The target is Tim9, a subunit of the mitochondrial inner membrane import translocase, from Leotiomyceta fungi. Its binding site spans two helices and the loop between them, forming a largely hydrophobic surface edged with charged residues.

Target sequence: MDGLTAAEQRELASRMERKQLKEFMTMYSKLVQRCFDNCVNDFTTKSLISREEGCIMRCVDKYMKASSRLNERFQEQNAAMMQGGQLPGR

Starting design, a three-helix minibinder of 69 residues: MNFEKILEKILEELLEIIENSDGDNEELMEELKEAIEKLVEKEIEESDDDDVSDIKFAKKFLEKMLKFL

Modelled complex:
Amino acid sequence: MDGLTAAEQRELASRMERKQLKEFMTMYSKLVQRCFDNCVNDFTTKSLISREEGCIMRCVDKYMKASSRLNERFQEQNAAMMQGGQLPGR
Amino acid sequence: MNFEKILEKILEELLEIIENSDGDNEELMEELKEAIEKLVEKEIEESDDDDVSDIKFAKKFLEKMLKFL
């Protein structure tokens, strides 16, 4: 009737999940690169110094914390379509 | 400075693992975890002592990323 067997539906869901995972990792890579660019202005040193490391870590943590709060709201709305998962949802 | 290059290189390899993996998410997460350990060790062995701190710092971000998954 709809043309999709249960096995085909599972395969489609699996491919969507893999796509979302890849999109997340790509976003994460870009975030870290932006934080690096913002925190490191002197490229004459061979490696990051502690101040730069702290700056990058705080930058990524700040963005992920902000993104997580927005994402939790969207996940609450979209989770009605999927399993809500293990998160408290608060 | 090699931190961003190392991180990007490892992330590309992780993306390839995701593309090719047949396992469920739990198996995939273990696969990614093991890959991070091996790729970080490989980078440390192939790099100068000066780069080791950057590689270890990159590992922290890879592990943090996995916690969000």

All structures and outcomes come from computation, and none has been measured in a laboratory. Mutations are in the binder, and each variant is made from, and compared with, the best design so far.

In Asn25Lys + Phe57Leu, the original Asn25 hydrogen-bonds to target Glu17, and Phe57, in helix 3, lies against target Leu48, Glu53, Ile56 and Met57. The binder is expected to bind about as tightly, and neither mutation is kept. Lys25 rests on Glu17, Leu57 touches only Glu53, and binder Lys60 gains a salt bridge to Glu53. The ring at 57 appears dispensable.

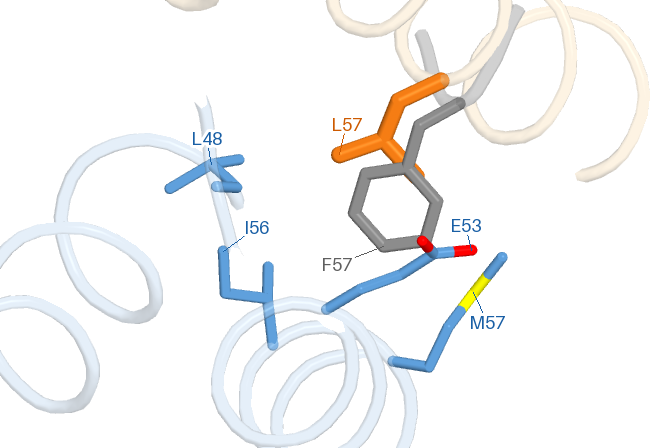
Phe57Leu beside target Leu48, Glu53, Ile56 and Met57, with the old side chain in gray, the new in orange and target residues in blue. Here and below, any dashes link polar atoms that lie close in one sampled model; the discussion ignores those that don't recur across predictions.

Ile18Leu + Lys64Arg alters a helix 1 contact with target Arg18, Leu21, Lys22 and Met25, and a helix 3 salt bridge to target Asp61. Complex formation is predicted to be little affected, and the pair is dropped. Leu18 retains only Leu21 and Lys22, while Arg64 preserves the bridge, as suits a swap that conserves charge.

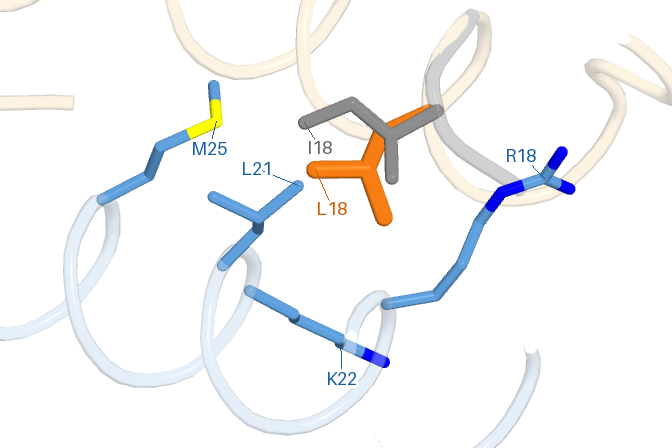
Ile18Leu with target Arg18, Leu21, Lys22 and Met25.

Leu14Phe + Phe61Trp enlarges Leu14, which touches target Met25, and Phe61, which sits among target Tyr28, Ile56, Met57 and Val60. Predicted recognition of the target is far poorer, and the variant is discarded. No reliable binding arrangement emerges; crowding by either larger side chain is a possible cause.

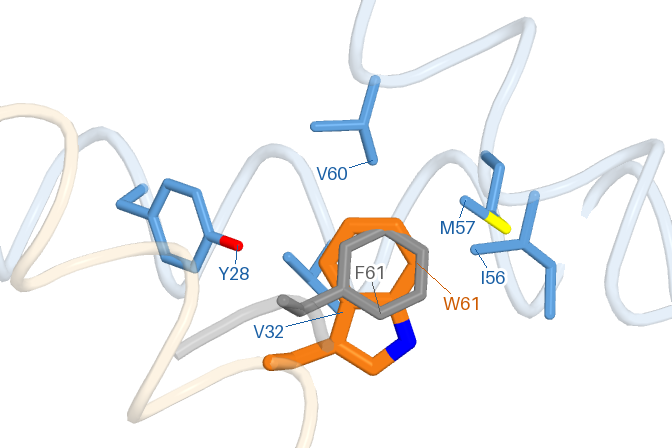
Phe61Trp with target Tyr28, Val32, Ile56, Met57 and Val60.

In Leu7Phe + Leu69Ala, the helix 1 leucine originally contacts target Val32, and the C-terminal one target Leu21 and Phe24. The computed outcome is an improvement, and both mutations are carried forward. Phe7 spreads across target Tyr28, Ser29 and Val32, while Ala69 keeps only Phe24. The ring's broader coverage may explain the gain, though neither mutation is tested alone.

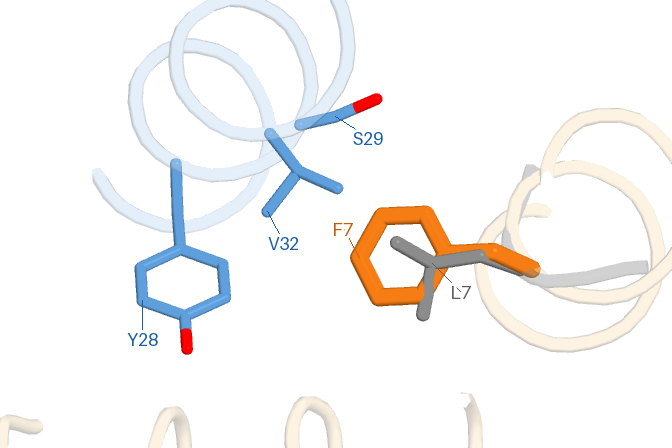
Leu7Phe with target Tyr28, Ser29 and Val32.

Phe57Arg replaces the ring that lies against target Leu48, Glu53, Ile56 and Met57. The binder is expected to bind more tightly, and Arg57 is retained. It gives up Ile56 and Met57 but forms a salt bridge with Glu53 and a hydrogen bond to the Leu48 backbone. Binder Lys60 also pairs with Glu53. A long cationic side chain probably suits this acidic edge better than a hydrophobic one.

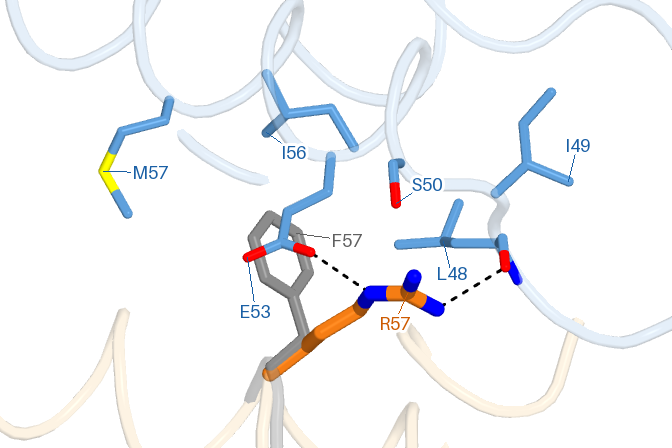
Phe57Arg with target Leu48, Glu53, Ile56 and Met57.

Phe3Trp + Ile18Leu changes both ends of helix 1, where Phe3 meets target Val32, Phe36 and Leu48, and Ile18 meets target Arg18, Leu21, Lys22 and Met25. A loss in complex formation is predicted, so neither is adopted. Trp3 keeps the same partners, but Leu18 and binder Leu14 lose target Met25. Since Leu18 was tolerated in an earlier pair, the bulkier Trp3 is the likelier cause.

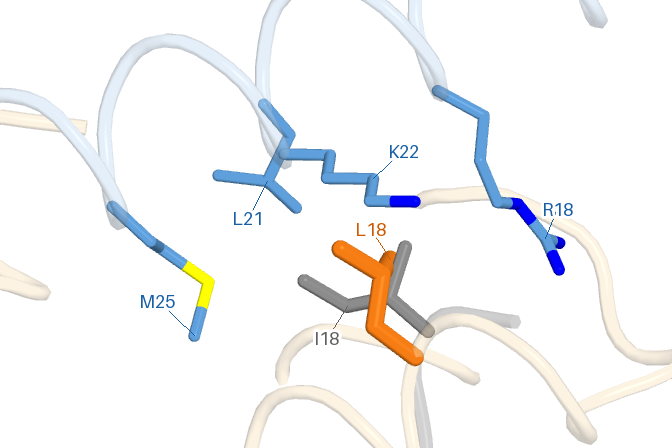
Ile18Leu among target Arg18, Leu21, Lys22 and Met25.

In Asn2Gln + Asn25Lys, Asn2 starts with a backbone hydrogen bond to Lys46 in the target's loop, and Asn25 only grazes target Glu17. Modelled recognition is intact, and the best design so far stands. Gln2 loses its bond while the Lys25 backbone gains one to Glu17, so small effects may cancel.

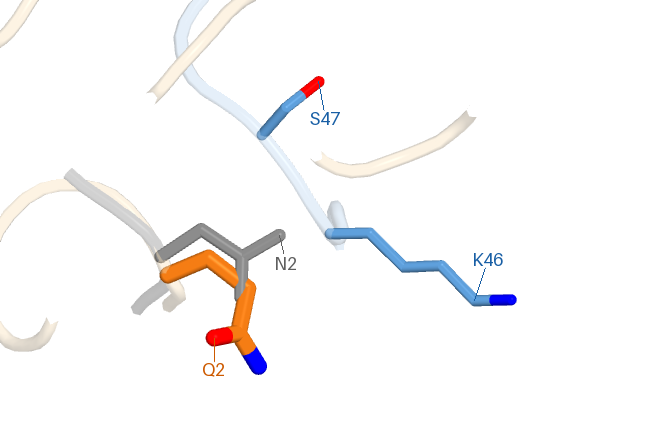
Asn2Gln with target Lys46 and Ser47.

Phe7Met + Arg57Gln replaces the ring covering target Tyr28, Ser29 and Val32, and the arginine paired with target Glu53. The predicted outcome is a decline, and the variant is set aside. Met7 reaches only Val32. Gln57 still bonds to the backbone of target Leu48, but offers Glu53 a neutral hydrogen bond in place of a salt bridge. Either reduced coverage or lost charge could be responsible.

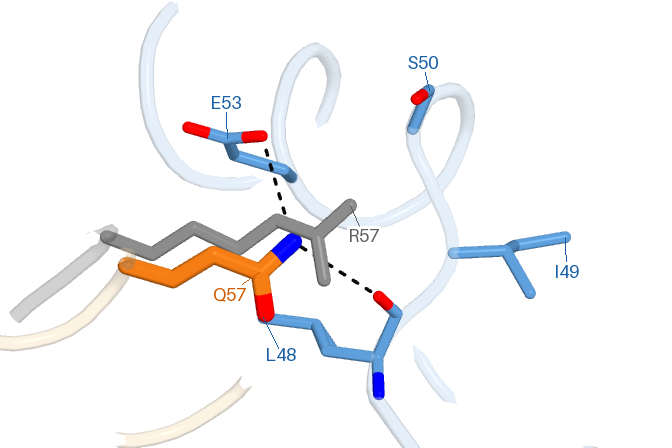
Arg57Gln with target Leu48, Ile49, Ser50 and Glu53.

Leu11Thr + Leu15Phe acts on the middle of helix 1, where Leu11 touches target Ser29 and Leu15 touches target Lys22 and Met25. The binder is expected to bind less tightly, and both leucines stay. Phe15 adds target Thr26, but Thr11 scarcely reaches the surface. Threonine's shorter reach and lower helix propensity may outweigh anything the ring adds.

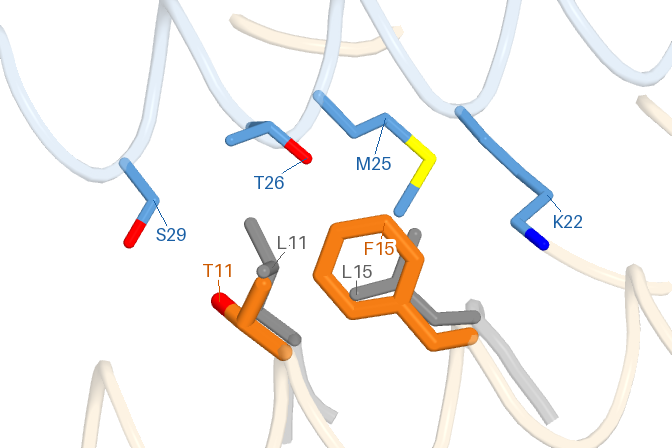
Leu11Thr + Leu15Phe with target Lys22, Met25, Thr26 and Ser29.

Glu4Leu removes a helix 1 carboxylate that rests on target Phe36, near the like-charged target Asp37. No clear difference in complex formation is predicted, and Glu4 remains. Leu4 contacts target Gln33 and Phe36, while binder Met1 loses some loop contacts. The repulsion may be minor, or its relief offset.

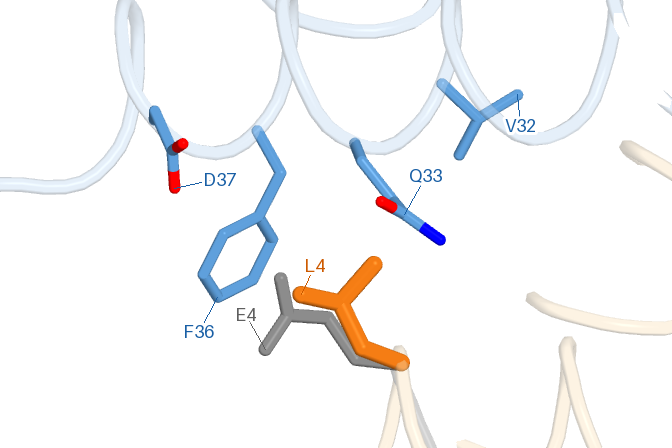
Glu4Leu with target Val32, Gln33, Phe36 and Asp37.

Asn2Trp + Met65Phe places rings where Asn2 meets target Lys46 and where Met65, in helix 3, meets target Phe24, Met25 and Tyr28. Computed recognition is poorer, and the pair is dropped. Both residues keep their partners and Phe65 adds target Leu21, so the contacts do not explain the decline.

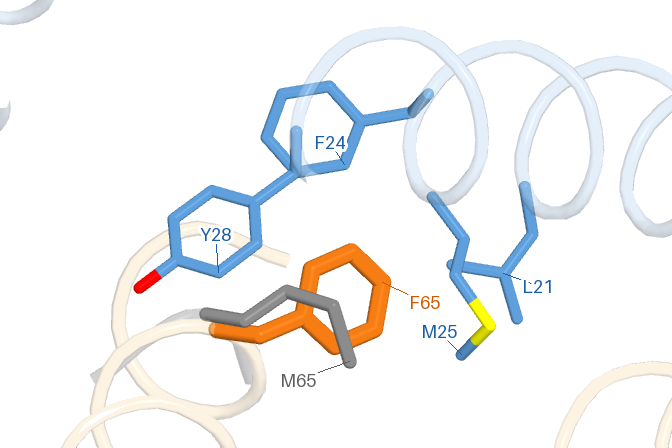
Met65Phe with target Leu21, Phe24, Met25 and Tyr28.

In Glu19Lys + Ala69Asn, the helix 1 glutamate originally forms a salt bridge with target Lys22, and Ala69 touches target Phe24. The predicted outcome is a steep decline, and neither is kept. The complex cannot be modelled with confidence. Charge reversal beside Lys22 plausibly turns attraction into repulsion, although a polar amide near Phe24 may contribute.

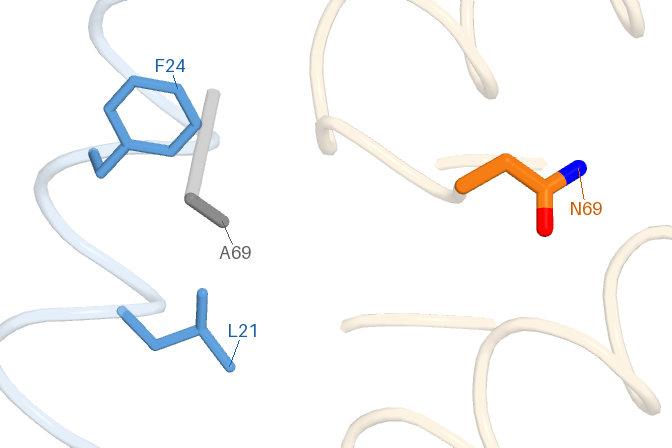
Ala69Asn, laid onto the earlier design's pose, with target Leu21 and Phe24.

Phe61Trp + Phe68Ile alters two helix 3 rings: Phe61, against target Ile56 and Met57, and Phe68, against target Phe24, Tyr28 and Met64. The binder is expected to bind much less tightly, and the variant is discarded. Trp61 additionally lies against target Tyr28, Val32 and Val60, while Ile68 retains only Phe24. Both variants containing Trp61 fare badly, suggesting that the indole fits poorly despite its wider reach.

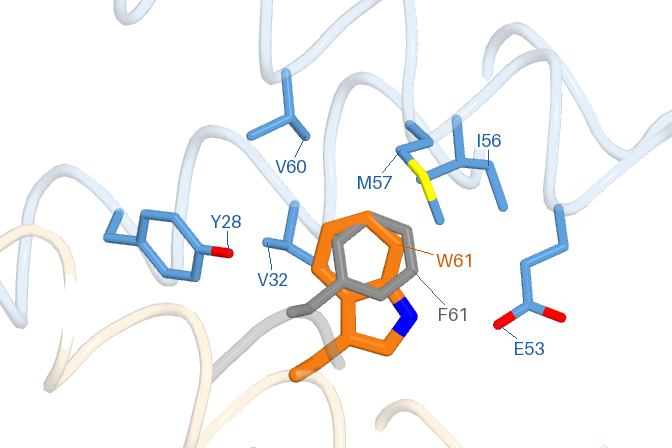
Phe61Trp among target Tyr28, Val32, Glu53, Ile56, Met57 and Val60.

Asn25Gln + Asp51Met changes a helix 2 residue that just brushes target Glu17 and a helix 3 residue with no stable target contact. A gain in complex formation is predicted, and both are carried forward. Gln25 settles against Glu17, Met51 still has no steady partner, and binder Asp54 gains a hydrogen bond to target Ser47. Longer reach at 25 or an indirect effect of 51 may help, but the two are not separated.

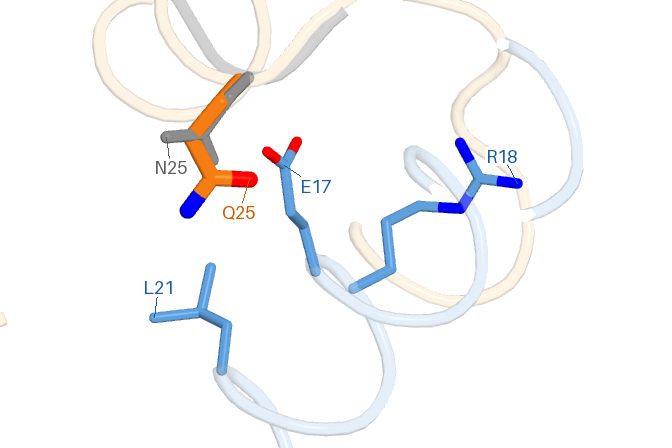
Asn25Gln with target Glu17, Arg18 and Leu21.

Phe68Asn removes the ring lying on target Phe24, Tyr28 and Met64. Predicted recognition is essentially intact, and the mutation is not adopted. Asn68 makes only marginal contact, so this ring appears to contribute little. That points further toward Trp61 as the liability in Phe61Trp + Phe68Ile.

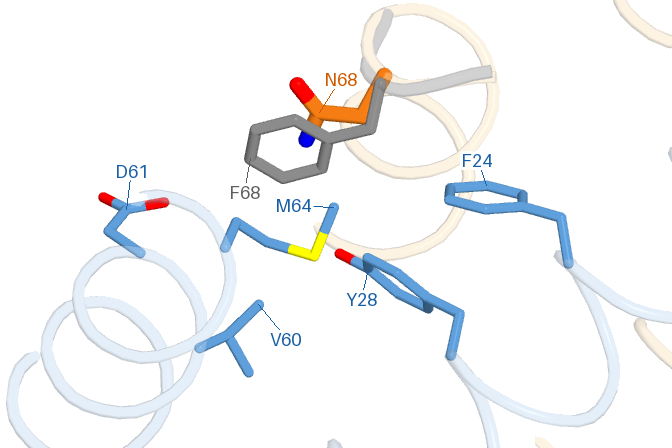
Phe68Asn with target Phe24, Tyr28 and Met64.

Leu32Phe enlarges a helix 2 residue that only skims target Leu21. The computed outcome is a severe decline, and Leu32 stays. No dependable complex is obtained. With so little target contact to lose, the ring may instead disturb the packing of the binder's own helices.

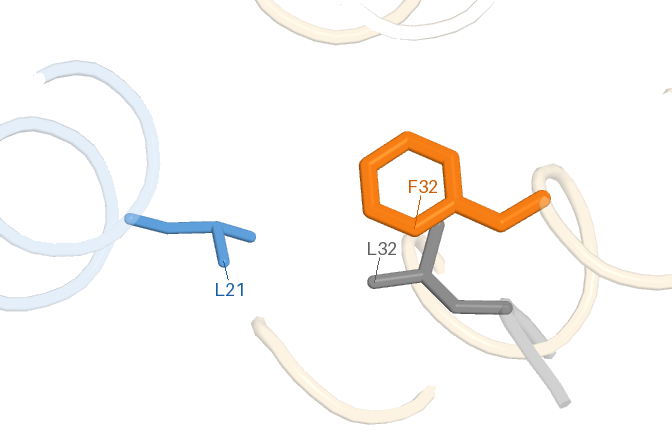
Leu32Phe with target Leu21.

In Ile18Val + Glu46Ala, Ile18 begins against target Arg18, Leu21, Lys22 and Met25, while Glu46, in helix 2, has no lasting target contact. The binder is expected to bind about as tightly, and neither is kept. Val18 loses only Arg18, and Ala46 remains off the interface. Position 18 seems to accept a smaller aliphatic residue.

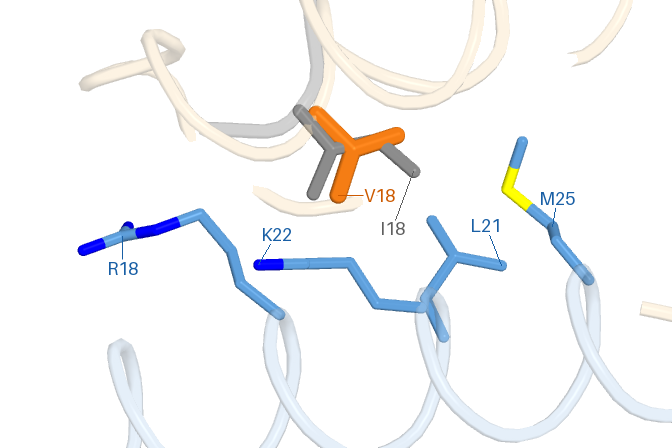
Ile18Val with target Arg18, Leu21, Lys22 and Met25.

The best design overall carries Leu7Phe + Asn25Gln + Asp51Met + Phe57Arg + Leu69Ala. Its interface is modelled with confidence, and it is predicted to bind far better than the starting design.

Final sequence: MNFEKIFEKILEELLEIIENSDGDQEELMEELKEAIEKLVEKEIEESDDDMVSDIKRAKKFLEKMLKFA

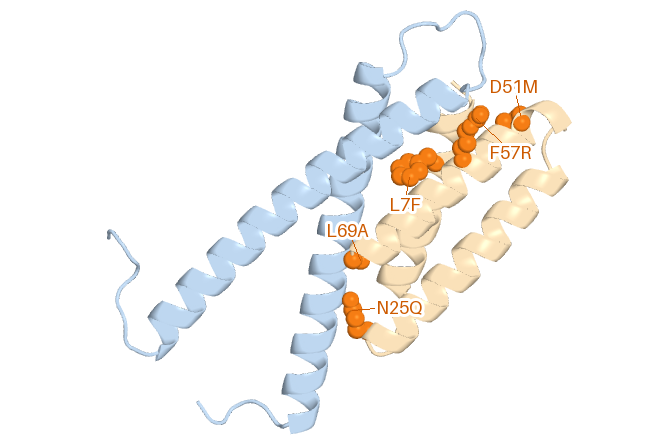
The whole final complex, with the target in pale blue, the binder in pale orange and side chains that differ from the start as orange spheres.

The predictions favor a binder whose first and third helices cover the target's hydrophobic surface with closely fitted side chains. That means phenylalanine at binder position 3, against target Val32, Phe36 and Leu48; at 7, across Tyr28, Ser29 and Val32; and at 61, against Ile56 and Met57. Aliphatic residues at binder 11, 14, 15 and 18, with Met65, surround target Met25. At the edges, complementary charge is favored, most clearly binder Arg57 facing target Glu53, along with binder Glu19 facing Lys22 and a cation at binder 64 facing Asp61. Binder Gln25 and Met51 are favored as a pair, while positions 4 and 68 tolerate substitution.

The predictions disfavor phenylalanine at binder 32 and, on evidence from paired mutations, tryptophan at 3 or 61, threonine at 11 and a positive charge at 19. Added bulk often brings new contacts without improving predicted binding, so fit and charge appear to matter more than size.